# Nanobody recognition of a YbaK-family protein

A tryptophan, set in a helix and followed by an arginine, was the most distinctive residue of the site. It belonged to a YbaK/aminoacyl-tRNA synthetase-associated domain-containing protein from unclassified Candidatus Micrarchaeota, the target of a 121-residue nanobody. All structures and binding effects here were computed rather than measured, and may be mistaken.

Target sequence: MLRSKKIILITKAWRVNDMNDLKVFTEANKVQCKLLQKSSTQETLKAHEALRLLGYAVEPDQMIKALVCIPVVDGKYQTDKALLAMVSGMHRLSLEKLQKAIGYEKIVIADQKTAEKLSGYPRGGTPPIAHEAKLTVVMDEHLAKQQMLYGGGGTTEYVLEITPSEIMRTVKDIQKSDVVIAAIHE

Starting nanobody: QVQLQESGGGVVGPGGSLRLACAFSGRLGLFSQMAWFRQTPGEERDFVAAIIYNIGATSYGDFVEGRFTITRDNAKNTVNLQMNFLKPEDTADYYCAARRPRFRSDDDVYWGQGTQVTVSS

Modelled complex:
């Protein structure tokens, strides 16, 4: 045990949520979504293929790739202005288009530690909603046109099934964060 | 960072009630937690109650036995502890604390200065 007995007792007792934070948020706020458990047996399968094996009618362009991005102004990271950029899993994020759409000269993709701290989720589990920090959500136009989307489910074991409109409603009305729809894929 | 200021402590007879308040400065993250702890001289701090501030989910230490209720007041940026049916063993310094969730990052815990609760005949 690397920590003192006193420290362990304090941190152990202070556990309000033993569950997936995304699940706690969506249930408490009655978000219209489903949390789907992925197959754990096929690491070589793409996420949409794993969902198809479970019987979901999912296309690859319905998969959300969510990236935490940080504006840079005068060489300083603007973490209080962080963004969650979302593009289809079939696409790559264009930082140039994102910069133009939001109005910053320079935007970078956050490193893993920073992204996890800002989103509140491990890499590979970043959902389109319910972020720890207040993030401006930037949704690619291609995603906004879909009838249903599939994104990070809060852990690598889960996928969130949710509509584009419910993402926008949740971010705007529940999280009180900004939502922007723009062409940001390459 | 977060600054915390407790208030509401005092002296009350057995079976009485007190309401503690913890005012905080700044904005908490969506899953940031606030808690109450208590401490008697020479002992470790004991967990009393916690809340995920922006969600409302709560937990309580076993000794609370339904007597205390933690709540939030967004208008005042406060977390309150309603303490009912107080016993002499509830006599302690009560501390407010805040922390960010642990998701592959170090915990930052911020403590207030404490407020004394004395339950005496």
């Amino acid at each position: 045990m690397l920590r003192s007995k006193k420290i362990i007792l304090i941190t152990k007792a202070w556990r309000v949520n033993d569950m997936n934070d995304l699940k706690v948020f969506t249930e408490a706020n009655k978000v219209q979504c489903k949390l789907l458990q992925k197959s754990s047996t096929q690491e070589t399968l793409k996420a949409h293929e794993a969902l198809r094996l479970l019987g979901y009618a999912v296309e690859p362009d319905q998969m959300i790739k969510a990236l935490v991005c940080i504006p840079v102004v005068d060489g300083k990271y603007q973490t209080d202005k962080a963004l969650l950029a979302m593009v289809s899993g079939m696409h790559r994020l264009s930082l140039e288009k994102l910069q133009k759409a939001i109005g910053y000269e320079k935007i970078v993709i956050a490193d893993q530690k920073t992204a996890e701290k800002l989103s509140g989720y491990p890499r590979g589990g970043t959902p389109p909603i319910a972020h720890e920090a207040k993030l401006t959500v930037v949704m690619d136009e291609h995603l906004a046109k879909q009838q249903m989307l599939y994104g990070g489910g809060g852990t690598t074991e889960y996928v969130l099934e949710i509509t584009p409109s419910e993402i926008m409603r949740t971010v705007k009305d529940i999280q009180k964060s900004d939502v922007v729809i723009a062409a940001i894929h390459e | 960072q977060v600054q915390l200021q407790e208030s509401g402590g005092g002296v009350v007879g057995p079976g009485g009630s007190l309401r503690l308040a913890c005012a905080f400065s700044g904005r908490l993250g969506l899953f940031s937690q606030m808690a109450w702890f208590r401490q008697t001289p020479g002992e470790e701090r004991d967990f009393v109650a916690a809340i995920i501030y922006n969600i409302g989910a709560t937990s309580y230490g076993d000794f609370v036995e339904g007597r205390f209720t933690i709540t939030r007041d967004n208008a005042k940026n406060t977390v309150n502890l309603q303490m009912n049916f107080l016993k002499p063993e509830d006599t302690a310094d009560y501390y407010c604390a805040a922390r960010r969730p642990r998701f592959r990052s170090d915990d930052d815990v911020y403590w207030g200065q404490g407020t004394q609760v004395t339950v005496s005949s």

Numbering ran sequentially along each chain, without an antibody scheme. Every substitution was made on the binder, starting from the running best.

## The three binding loops

The starting nanobody had no reliable placement on the target, so its residues had no assignable partners. The first variant combined F31K in CDR1, S59Y in CDR2 and F103S in CDR3. Predicted recognition of the target was poorer. This variant could not be placed either, leaving no contacts to explain the decline.

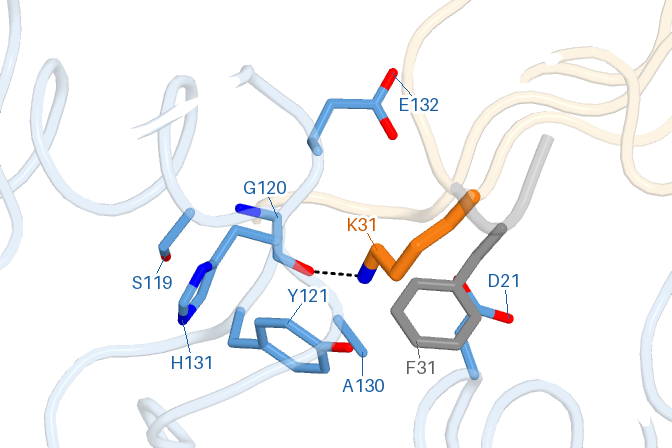
F31K near target D21, Y121 and E132, with the old side chain gray, the new one orange and target residues blue. The close-ups each come from a single predicted structure, whose polar contacts are dashed; the text follows the consensus of the predictions, so the two can differ.

F103K and D106E, again made on the starting design, altered two CDR3 residues with no known partners. The pair was predicted to hinder binding. The complex remained undefined, and the cause unknown.

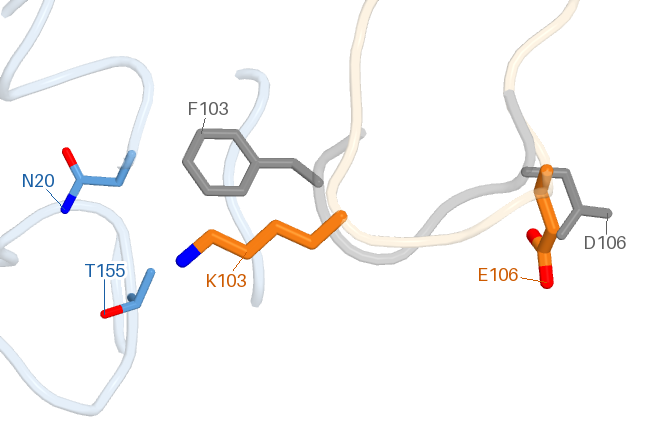
F103K and D106E near target N20 and T155, with the old binder laid onto the new pose.

A57I in CDR2 came with R104Y and D106E in CDR3, likewise at positions without assigned contacts. Computed affinity increased, and this variant became the running best. A defined complex emerged in which I57 rested against target V16, while Y104 and E106 found no lasting partner. The larger hydrophobic side chain may have helped, as may the removal of a positive charge, but neither was tested alone.

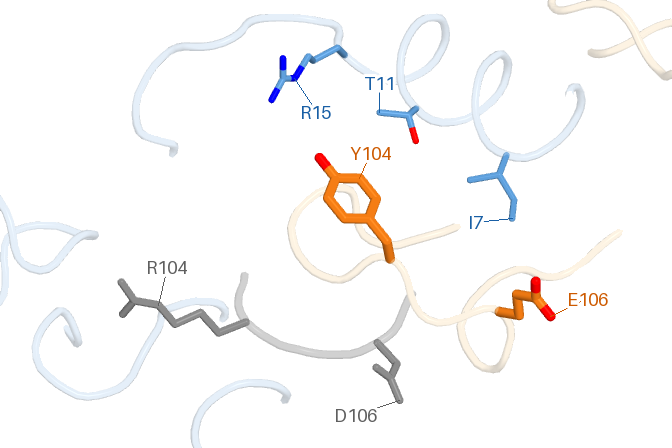
R104Y and D106E near target I7, T11 and R15, with the old binder laid onto the new pose.

## CDR1 and target E132

G29R and F31W in CDR1 were combined with R100M in CDR3. G29 had grazed target E132, while F31 lay against target D21, F25, A130 and E132, with a backbone hydrogen bond to the last. R100 had formed a salt bridge with E132, close to the like charge of target K117. The variant was expected to lose much affinity. No dependable complex remained, perhaps because the bulkier CDR1 residues crowded a closely fitted patch.

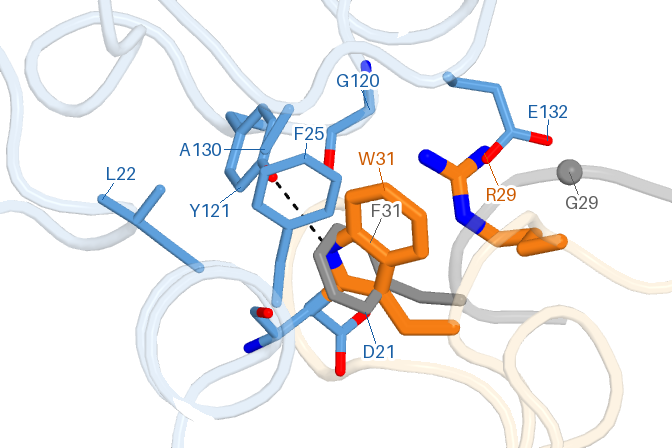
F31W and G29R among target D21, F25, A130 and E132.

## CDR2 and target V16

I57W and S59K replaced two CDR2 residues that both leaned on target V16. Following these substitutions, the modelled complex was less stable. Its geometry became uncertain. A large indole and a charged lysine plausibly made poor neighbours for a small nonpolar valine.

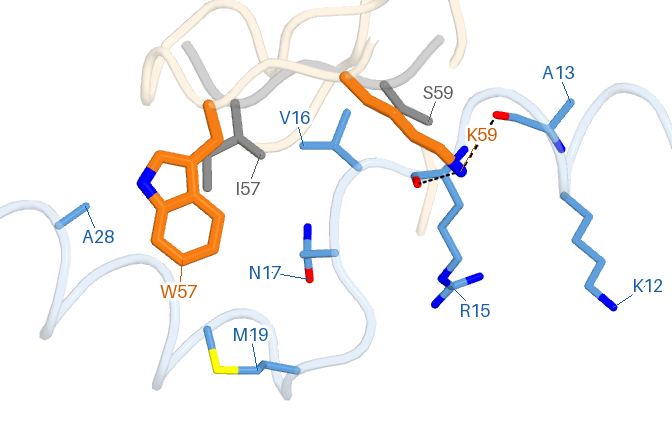
I57W and S59K near target R15, V16 and M19.

A50L and I52D fell in the same region, where A50 had brushed target A13 and V16, and I52 had pressed against V16. For this binder, the pair was predicted to hinder binding. The nanobody again lacked a settled position. Aspartate is costly to strip of water against a hydrophobic surface, and leucine may have lacked room.

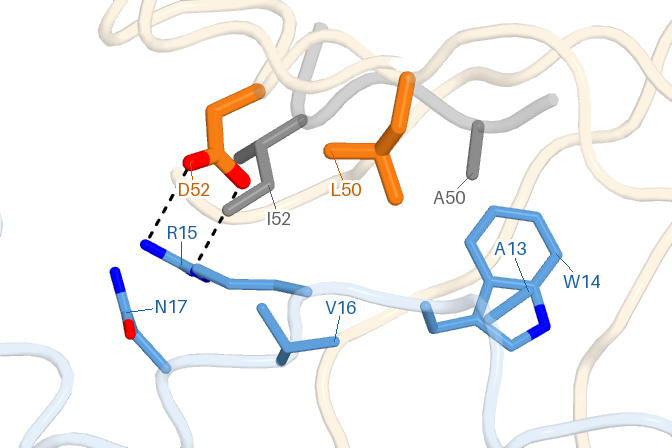
A50L and I52D beside target A13, W14 and V16.

## The target's V24 helix and G120 loop

S32A, I55F and F103K changed one residue in each CDR. S32 had skimmed target E132, I55 had met target V24, and F103 had covered target E116 and G120. Computed affinity fell far below that of the running best. No trustworthy contacts survived, and this variant alone could not show which substitution was responsible.

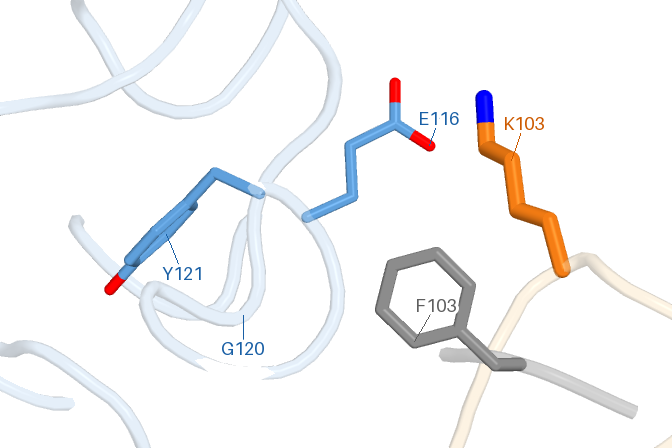
F103K near target E116, G120 and Y121, with the variant laid onto the earlier pose.

F31V and Q33F in CDR1 accompanied F103Y. F31 had occupied the patch around target F25, Q33 had lain against target W14 and V16, and F103 against target E116 and G120. The variant was expected to lose a great deal of affinity. It could not be placed reliably. Valine may have underfilled the space left by F31, although the other substitutions could also have contributed.

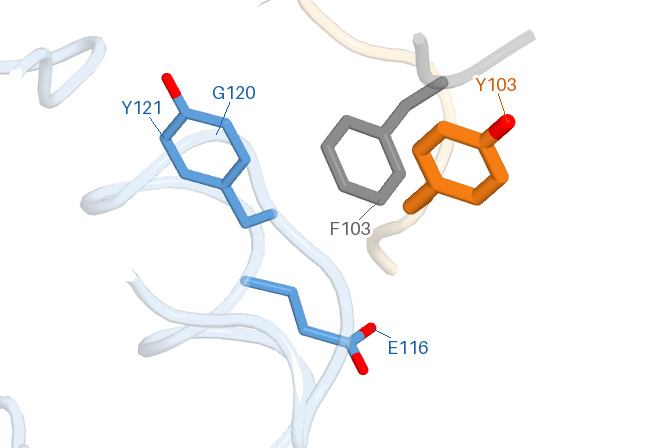
F103Y near target E116, G120 and Y121, with the variant laid onto the earlier pose.

S32A and I55F were then tried with F103 retained, replacing the serine near target E132 and the isoleucine on target V24. The modelled complex was more stable, and both were carried forward. A32 still only grazed E132, but F55 reached along the target helix to V24, F25 and A28. That broader nonpolar contact was the likeliest benefit. The comparison also traced the earlier triple variant's loss to F103K, in that sequence background.

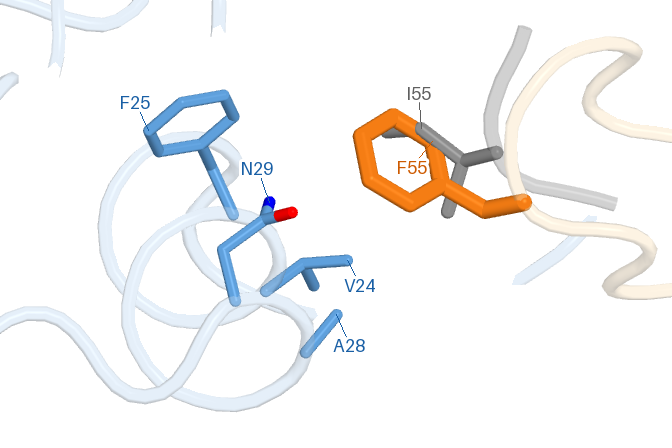
I55F beside target V24, F25, A28 and N29.

I57V and F103S shortened two side chains. I57 had rested on target V16, and F103 by now spanned target E116, G120, Y121 and P122. Predicted recognition was far poorer. The binder lost its defined placement, plausibly because nonpolar surface was withdrawn from two patches without compensation.

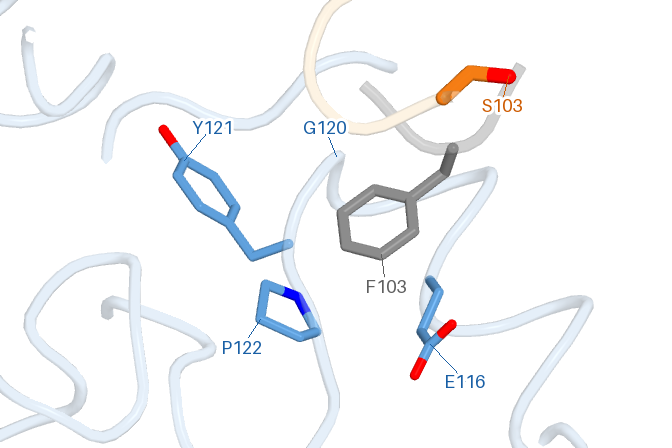
F103S beside target E116, G120, Y121 and P122.

## CDR1 and CDR3 around target K117 and E132

R27P and G29S in CDR1 were joined by Y104F in CDR3. R27 and G29 had lightly touched target K134 and E132, respectively, and in the running best Y104 hydrogen-bonded to target T11. The set was predicted to hinder binding. S29 gained a hydrogen bond to E132, but P27 and F104 had no lasting partners, the binder shifted, and its R102 lost a hydrogen bond to the backbone of target M19. These losses apparently outweighed the new bond.

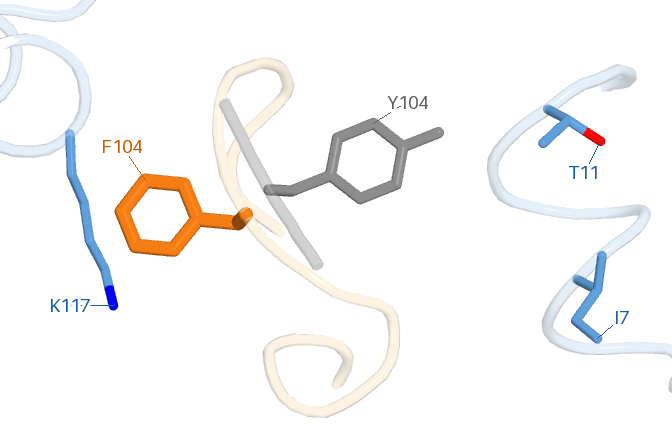
Y104F near target I7, T11 and K117.

R100S and F103K moved a positive charge along CDR3. R100 now only brushed target K117 and E132, whereas F103 covered target E116, G120, Y121 and P122. Computed affinity increased greatly, making this the running best.

S100 had no persistent contact, and K103 merely skirted target M19, D21 and G120, but their neighbours rearranged. Binder Y104 took over the patch vacated by F103, P101 settled against target K117 and E132, and I52 met target M19. Binder Q33 lost touch with target V16, and R102 gave up its bond to M19.

This design differed from the earlier S32A, I55F, F103K variant only by R100S, so that substitution was decisive when K103 was present. Removing the arginine may have eased crowding or repulsion near target K117 and let the loop reseat.

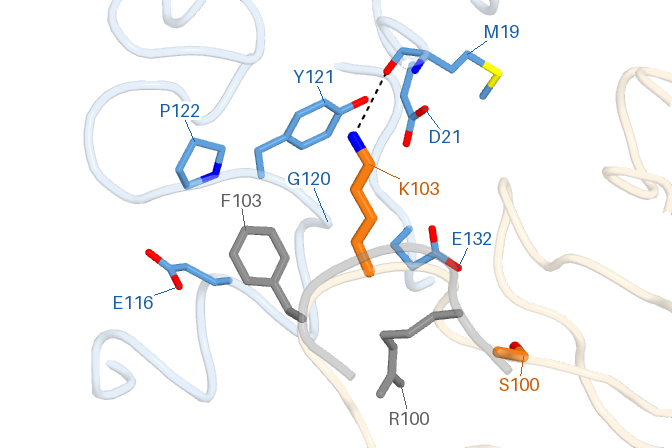
F103K and R100S among target M19, D21, E116, G120 and E132.

R99K, P101R and Y104M altered the same loop. R99 had lain against target W14, P101 against target K117 and E132, and Y104 across the target's G120 patch. The variant was expected to lose affinity sharply. K99 kept the contact with W14, and R101 reached target N17, hydrogen-bonded to the backbone of M19 and formed a salt bridge with D21. However, binder R102 lost its own bridge to D21, S105 left target K117, and M104 only grazed target E116. The new arginine seemed largely to replace an existing ion pair, while the aromatic contact went unreplaced.

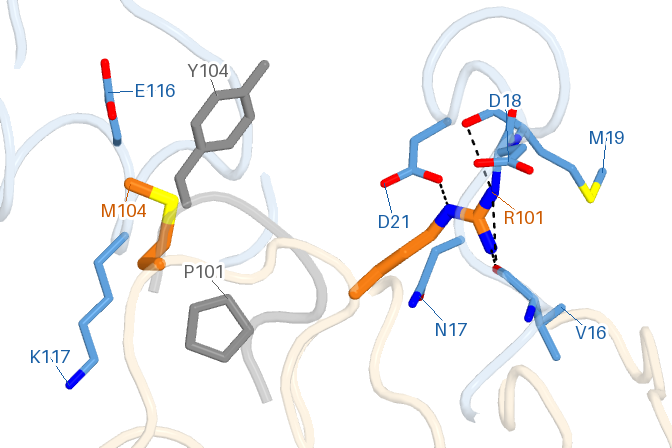
P101R and Y104M near target N17, M19, D21 and E116, with the old binder laid onto the new pose.

## The surfaces around target F25 and Y121

L30Q and F31Y in CDR1 came with S59Q in CDR2. L30 and F31 had both nestled against target F25, A130 and E132, hydrogen-bonding to E132 through their backbones, while S59 had skimmed target W14 and R15. Following these substitutions, the modelled complex was far less stable. No clear binding geometry remained, suggesting that the CDR1 patch tolerated added polar groups poorly.

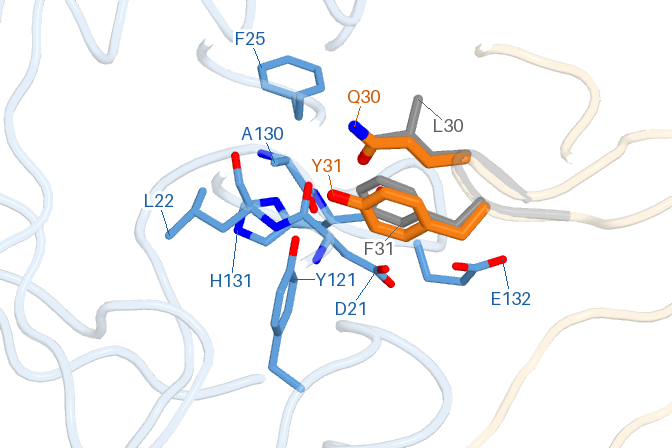
F31Y and L30Q near target F25, A130, H131 and E132, with the variant laid onto the earlier pose.

F55I, K103F and Y104R restored three starting residues. F55 had spanned target V24, F25 and A28, K103 had brushed target M19, D21 and G120, and Y104 had covered the G120 patch. Predicted recognition was much poorer. I55 reached only V24, and neither F103 nor R104 held a contact. The binder shifted, and although its R102 gained packing against D21 and a hydrogen bond to the G120 backbone, I52 and P101 lost their partners. Uncovering both the helix and the G120 patch was the probable cost.

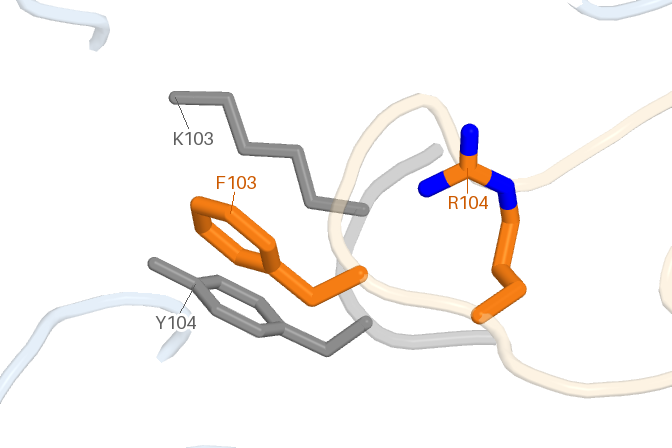
Y104R and K103F, with the old binder laid onto the new pose and no target residue close enough to draw.

## The interface as a whole

The best design overall was the R100S, F103K variant, which also carried S32A, I55F, A57I, R104Y and D106E. It was predicted to bind far better than the start, through a confidently modelled interface.

Final sequence: QVQLQESGGGVVGPGGSLRLACAFSGRLGLFAQMAWFRQTPGEERDFVAAIIYNFGITSYGDFVEGRFTITRDNAKNTVNLQMNFLKPEDTADYYCAARSPRKYSEDDVYWGQGTQVTVSS

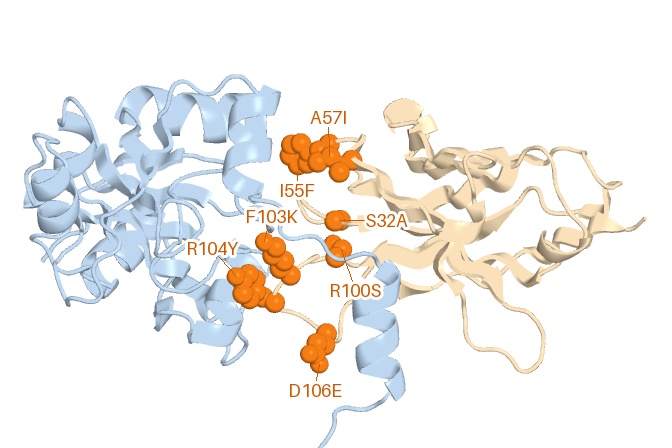
The final complex, with the target pale blue, the binder pale orange and side chains that differ from the start as orange spheres.

The predictions favored a binder that surrounded target W14, here with Q33, A35, A97, R99 and the framework residues F37 and F47, though most of these were never varied. They also favored nonpolar L30 and F31 between target F25 and E132, an aromatic ring at binder position 55 along the V24 helix, and aliphatic side chains at 52 and 57 against target M19 and V24.

In CDR3, the preferred arrangement paired a small residue at 100 with K103, keeping P101 against target K117 and E132, and Y104 across target E116, G120, Y121 and P122. Salt bridges joined binder D62, R102 and D108 to target R15, D21 and K117, respectively.

The predictions disfavored combinations that put polar groups at binder positions 30 and 31, resized F31, placed charge against target V16, kept R100 alongside K103, or left the target's G120 patch without an aromatic partner.